Engineer: Which surface of the target, bacterial peptide methionine sulfoxide reductase MsrA, does this 63-residue minibinder cover?

Target: MTKENSSQTIYFAAGCFWGVEEYFRRVHGVIESSSGYMGGHTENPNYIAVVDGETGHAETVRVVYDSNKVEFKELLARFFSIHDPTSLNRQGNDIGTQYRSAVFYTKEGQKKEIYAMIEHLTKIQKYYDPILTEVLEAKVFYPAEEYHQRYIERRPFAYCHVNLKDAIEPVDERFFA

Starting binder: MKNFSEEDIEEFLEEFAEEVKEKLDSKKAEKVLKTVMKMVKNYGLDKEDVIEFFTHLIEDANR

Folding the sequences together gives this model.
Amino acid sequence: MTKENSSQTIYFAAGCFWGVEEYFRRVHGVIESSSGYMGGHTENPNYIAVVDGETGHAETVRVVYDSNKVEFKELLARFFSIHDPTSLNRQGNDIGTQYRSAVFYTKEGQKKEIYAMIEHLTKIQKYYDPILTEVLEAKVFYPAEEYHQRYIERRPFAYCHVNLKDAIEPVDERFFA
Amino acid sequence: MKNFSEEDIEEFLEEFAEEVKEKLDSKKAEKVLKTVMKMVKNYGLDKEDVIEFFTHLIEDANR
């Protein structure tokens, strides 16, 4: 019996991509985690243009995963667990549209699961404010400059606002319906 | 590697401020400097990290 390719892709914007990238790189079943820009209206943006706030792009992490080793709903739960999805155009002290919460799906099945989880988290009142995460079809992902790739991996002692230890721990079962 | 004080980093960045203003318009220069200071504060970058990050931001701004 021939095994089929189980590699799938999802794009997460959850604030500064340095920490988000490293978090997902540590998750079992993730094949690739890389930083870039997505969701704006300009082509070929660079970091300064995105920080300037005129491009509409979010700092975004491309996650390539083996669907036989990790389910999409787990990755989605992890996405919600590491940031504040009710914060408008900011994450903590990082203020700007580039730090907004967004998920860019690559398959209709992912889209359905994203809305199902948002509905569930709303019903159980996980958050006191409405979830503002944008849910969009993935278009062009612009890889960030090489300096930004694997930043935390190269700087293992750098402080990171994402709790990286949680990447190898089970997710809170309350994320699941 | 130990983090340098915020005062040390600000003094270091002031030495580059004139060069930054020559290479970038004032709006971009302000954003570059503010971004570096914020990332130092949020991520505890040391002096080597600041120099490397700053250098790459200037290069990016000139592309």

Analyst: Binder helices 2 and 3 cover a largely aromatic patch formed by the target's Trp18, Tyr47, Ile48 and Tyr147, bordered by its charged Asp52, Asp94, Glu145 and Arg155. All structures and binding changes here are computed, not measured.

Engineer: Call the best design so far the parent. Binder Asn62, in helix 3, has no lasting target contact. Does N62Q leave binding better or worse?

Analyst: Neither; predicted binding is about equal, so the parent stays. Glutamine finds no steady partner either.

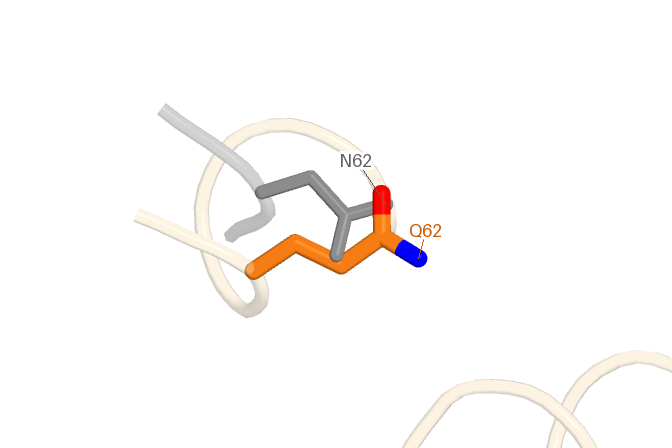
Close-up of N62Q, old side chain gray and new orange, with no target residue near enough to appear in blue. Here and below, any dashes link polar atoms that lie close in one sampled model; the text follows the consensus of the predictions, so the two can differ.

Engineer: Binder Ala61, in helix 3, grazes target Ile48. Tag A61M as better, worse or a tie.

Analyst: A predicted tie, and it is not kept. Methionine rests against Ile48, but hydrogen bonds to target Asp52 and Asn46 disappear elsewhere, perhaps cancelling the gain.

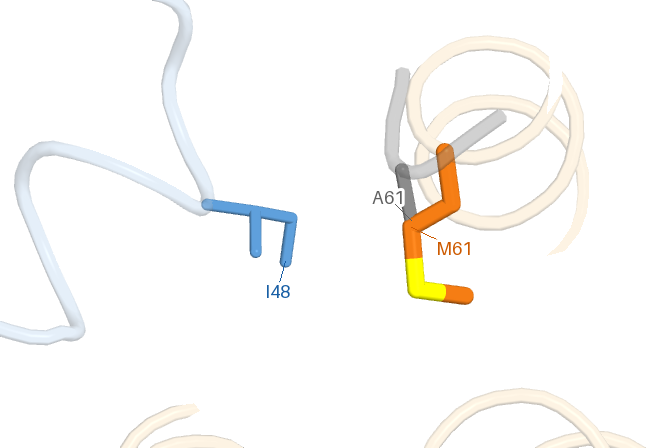
A61M with target Ile48.

Engineer: In helix 2, binder Met39 touches target Trp18, while binder Tyr43 touches Cys16 and Trp18 and shares a backbone hydrogen bond with Tyr159. How would M39V with Y43K fare?

Analyst: Likely better, and this becomes the parent. Val39 meets target Tyr47, while Lys43 lies against Trp18 and forms a salt bridge with target Asp94. Lysine plausibly suits this spot by offering a hydrocarbon stem to the ring and a positive tip to the acid, though the trial cannot divide the credit between the mutations.

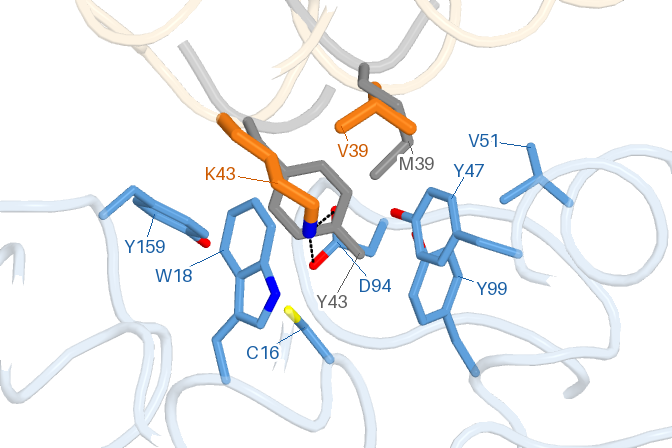
M39V and Y43K, the old binder overlaid on the new pose, with target residues including Trp18, Tyr47 and Asp94.

Engineer: In helix 3, binder Leu57 leans on target Ile48, which Ala61 grazes. Is L57I with A61R affinity-enhancing, reducing or neutral?

Analyst: Strongly affinity-reducing in the prediction, so both are dropped. No reliable bound arrangement emerges, leaving no contacts to explain it. Isoleucine's branching near the backbone may suit the helix poorly, or arginine may be hard to accommodate.

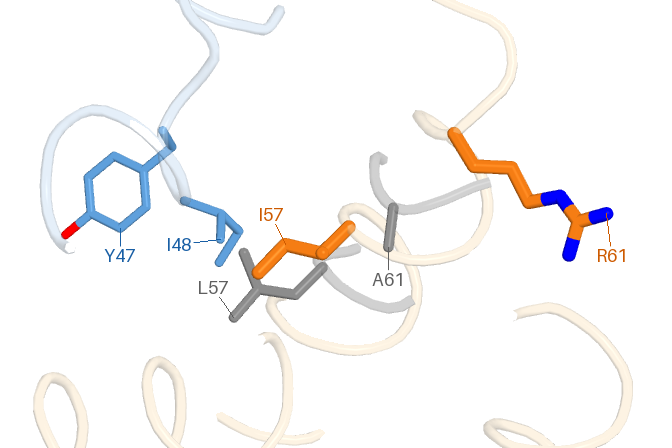
L57I and A61R with target Tyr47 and Ile48.

Engineer: Binder Glu52, in helix 3, touches target Tyr147 and pairs with Arg155, and Ala61 still skims Ile48. Is binding diminished by E52Y with A61M?

Analyst: Yes, predicted binding is diminished, and the parent stands. Tyr52 contacts target Tyr151 and Arg155 and hydrogen-bonds to Arg154, while Met61 reaches Ile48. Since A61M ties on the earlier parent, the lost salt bridge is the likelier cause.

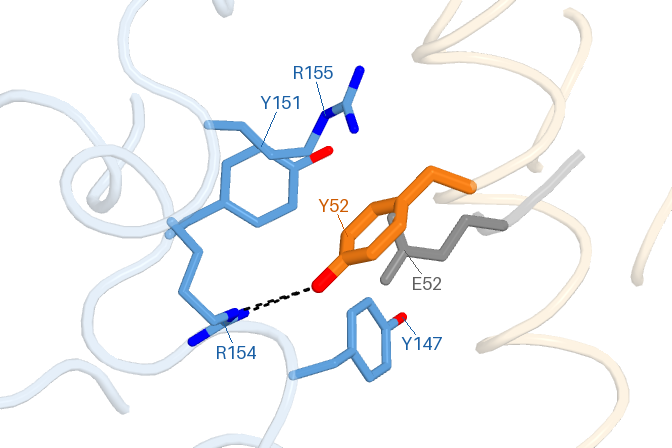
E52Y with target Tyr147, Tyr151, Arg154 and Arg155.

Engineer: Would A61E, replacing that same alanine beside target Ile48, hurt how the binder sticks?

Analyst: No, likely no real effect, so alanine stays. Glutamate makes fuller contact with Ile48, but as with methionine, that seems to add little.

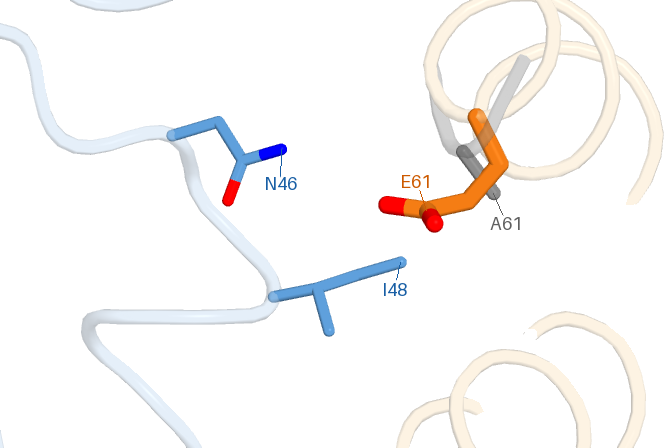
A61E with target Asn46 and Ile48.

Engineer: Binder Val39 touches target Tyr47, and binder Asp49, in helix 3, forms a salt bridge with Arg155. Does V39L with D49P leave binding better or worse?

Analyst: Far worse, by prediction, and neither is kept. The complex is too uncertain to read contacts from. Proline removes the charge and may distort the helix, but the larger leucine could also contribute.

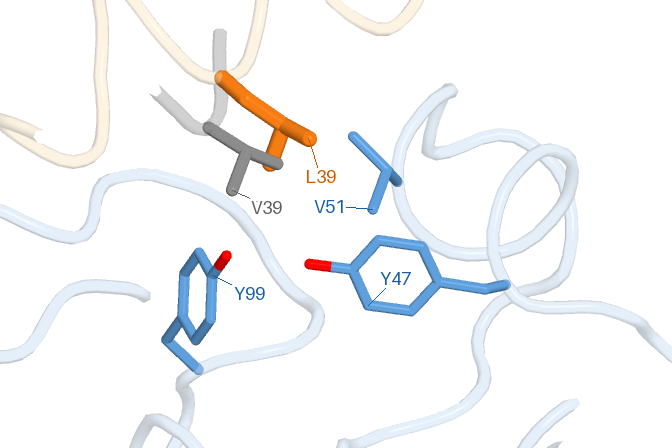
V39L with target Tyr47, Val51 and Tyr99.

Engineer: Binder Leu57 sits against target Ile48. Is L57Y better, worse or a tie?

Analyst: Predicted worse, so leucine stays. Tyrosine touches target Tyr47, Ile48 and Glu145 and hydrogen-bonds to that glutamate, while binder Thr35 shifts from Tyr47 to Ile48. The ring may disturb the neighbouring fit despite its added contacts.

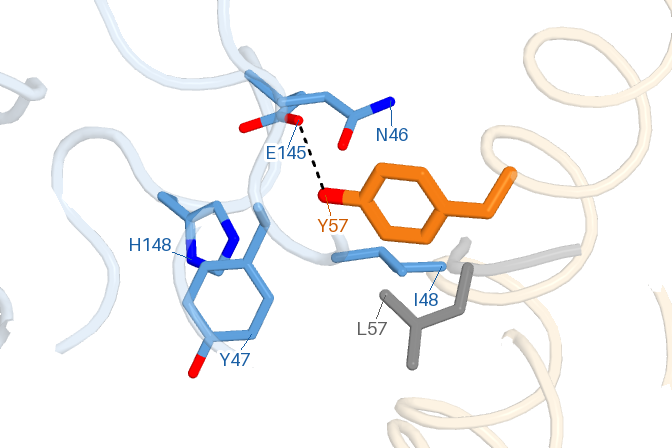
L57Y with target residues including Tyr47, Ile48 and Glu145.

Engineer: Binder Lys38, in helix 2, touches target Val51 and hydrogen-bonds to its backbone, while Glu52 engages Tyr147 and Arg155. How would the binder fare with K38Y and E52N?

Analyst: Likely worse than the parent, which stays. Tyr38 keeps the Val51 contact and bonds to the backbone of target Ile95, but Asn52 only brushes its former partners. Binder Glu48 picks up a salt bridge to Arg155, apparently without making up the loss. Removing the acid at 52 is again a suspect, though it is not isolated.

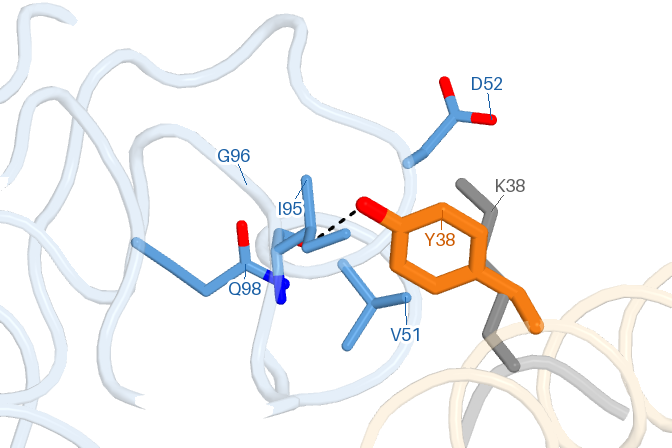
K38Y with target residues including Val51, Asp52 and Ile95.

Engineer: Binder Lys43 spans target Trp18 and Asp94. How would you categorise K43I?

Analyst: Affinity-reducing, as modelled, and it is dropped. Isoleucine holds no lasting target contact. A short, uncharged side chain cannot replace the salt bridge and seems unable to reach the ring.

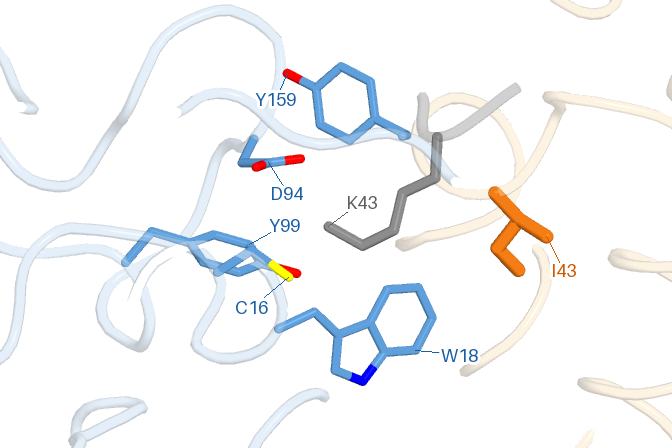
K43I with target residues including Trp18, Asp94 and Tyr99.

Engineer: Binder Asp49 pairs with target Arg155. Is binding diminished in the D49K variant?

Analyst: Yes, it is expected to weaken, so aspartate stays. Lys49 has no steady target partner. Reversing the charge removes the salt bridge and probably adds repulsion from the arginine.

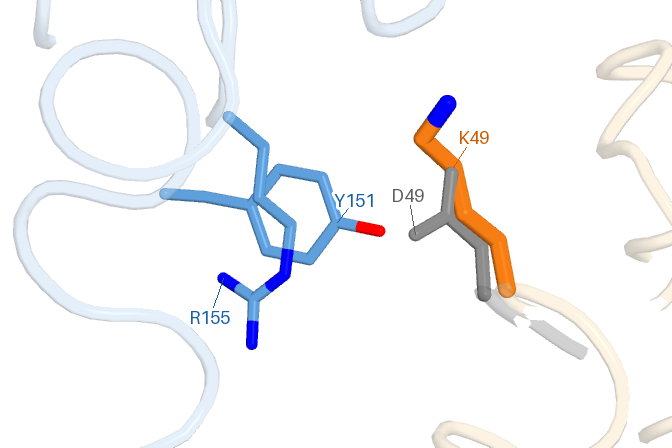
D49K with target Tyr151 and Arg155.

Engineer: Would K43R, replacing the binder lysine at target Trp18 and Asp94, hurt binding?

Analyst: No, likely no real effect, and lysine stays. Arginine keeps the Asp94 salt bridge, touches target Cys16 and Tyr159, and hydrogen-bonds to Tyr99, while its backbone bonds to that of Tyr159. Taken with K43I, this suggests that reach and positive charge are what matter.

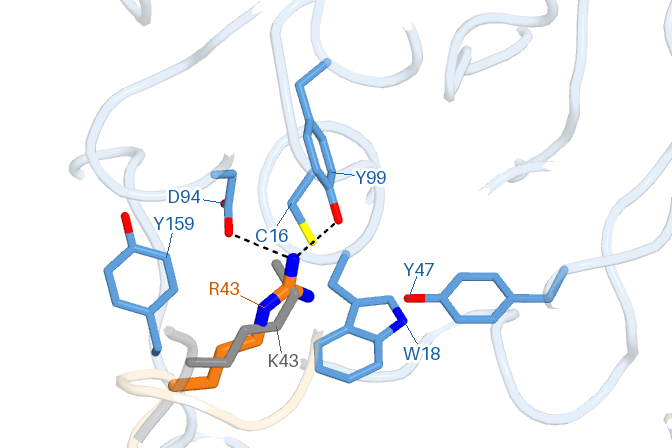
K43R with target residues including Cys16, Asp94, Tyr99 and Tyr159.

Engineer: Neither binder Val20, in helix 1, nor Asn62 steadily touches the target. Does V20A with N62Q leave binding better or worse?

Analyst: Better, by prediction, and both enter the parent. Neither new residue engages the target, so contacts do not explain it. The earlier N62Q tie points toward V20A, perhaps through how the binder's helices settle together, but V20A is not tested alone.

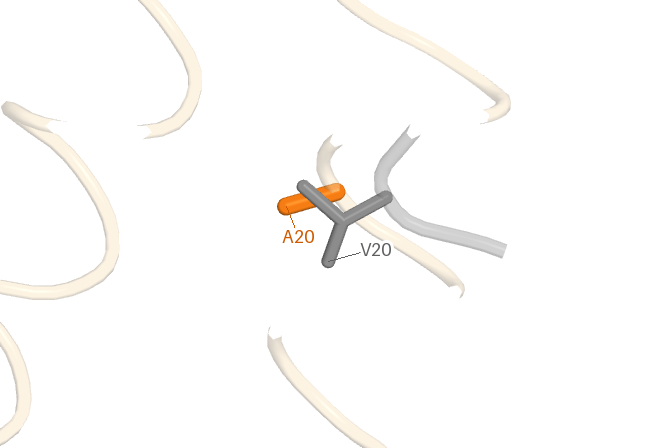
V20A, with no target residue near enough to draw.

Engineer: Return to binder Leu57, against target Ile48. Which tag does L57A get: better, worse or tie?

Analyst: Worse in the prediction, so it is dropped. Alanine still touches Ile48, but binder Thr35 loses its packing with target Tyr47, as does Lys38 with Val51. With tyrosine also worse, leucine's intermediate size seems to seat the binder best.

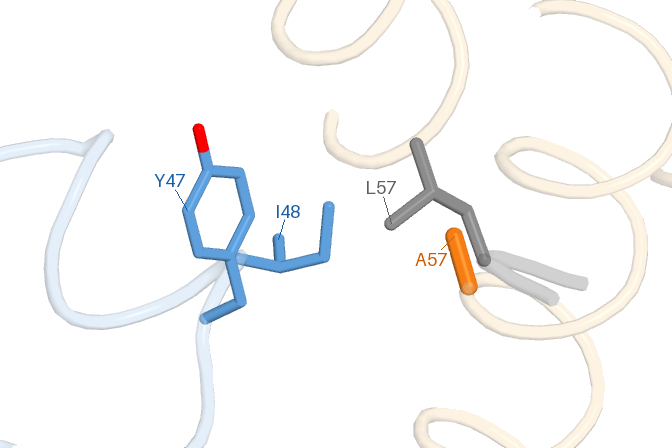
L57A with target Tyr47 and Ile48.

Engineer: Binder Asn42, in helix 2, touches target Asn93. Were the binder to carry N42S, how would it fare?

Analyst: Likely better, and it becomes the parent. Serine keeps the Asn93 contact and adds a hydrogen bond to target Asp94. Its short side chain probably places the hydroxyl well for that acid.

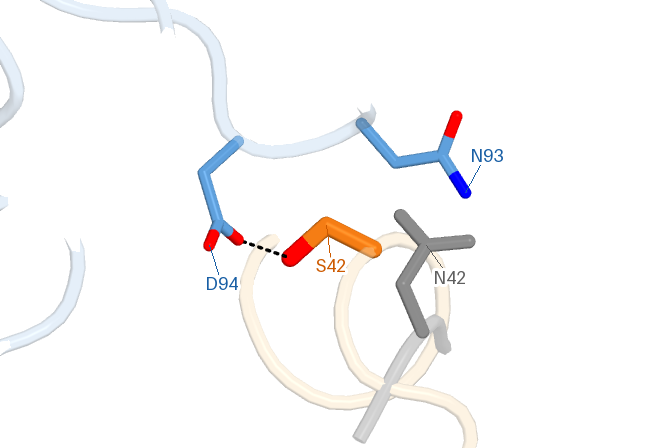
N42S with target Asn93 and Asp94.

Engineer: Binder His56, in helix 3, lies against target Glu145 and Tyr147. Is H56Y affinity-enhancing, reducing or neutral?

Analyst: Predicted to be affinity-enhancing, and it is kept. Tyrosine retains those contacts and also touches and hydrogen-bonds to target His148. The longer aromatic side chain appears to reach a new partner without giving up the old ones.

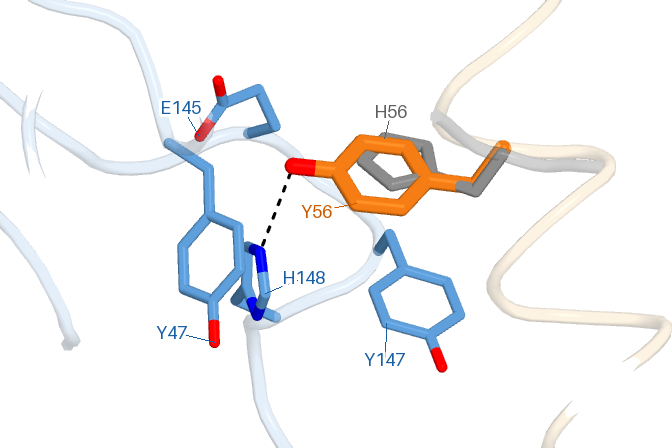
H56Y with target Tyr47, Glu145, Tyr147 and His148.

Engineer: Which design is best overall?

Analyst: The one carrying V20A, M39V, N42S, Y43K, H56Y and N62Q. It is predicted to bind far better than the starting binder, with a confidently modelled interface.

Final binder: MKNFSEEDIEEFLEEFAEEAKEKLDSKKAEKVLKTVMKVVKSKGLDKEDVIEFFTYLIEDAQR

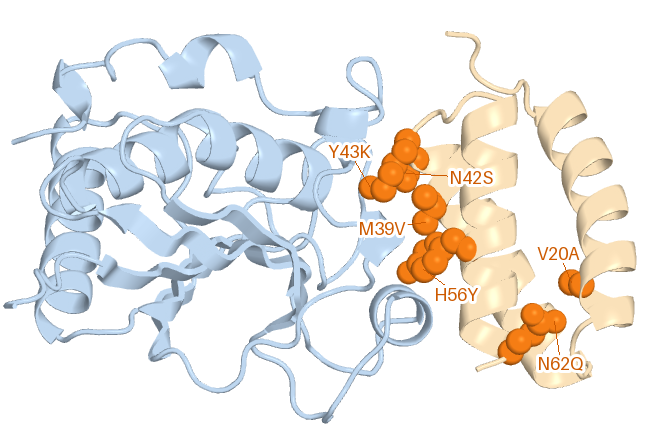
The final complex, target pale blue and binder pale orange, with side chains that differ from the start as orange spheres.

Engineer: What does this target want from a binder?

Analyst: The predictions favor a closely fitted hydrophobic centre with matching charges on either side. In the centre, binder Thr35, Val39, Phe53 and Leu57 cover the target's Tyr47 and Ile48, and binder Leu45 meets Trp18. On one side, they favor a long, positive residue at binder position 43 and a small hydrogen-bond donor at 42, both facing target Asp94. On the other, they favor acids at 49 and probably 52 for target Arg155, and tyrosine at 56 for Tyr147 and His148. Alanine at 20 may help indirectly, while methionine or glutamate at 61 adds little.

They disfavor a short hydrophobic residue at 43, a positive charge at 49, and much larger or smaller replacements for Leu57. Proline at 49, leucine at 39, isoleucine at 57 and arginine at 61 also warrant caution, although their large predicted losses come only from paired mutations.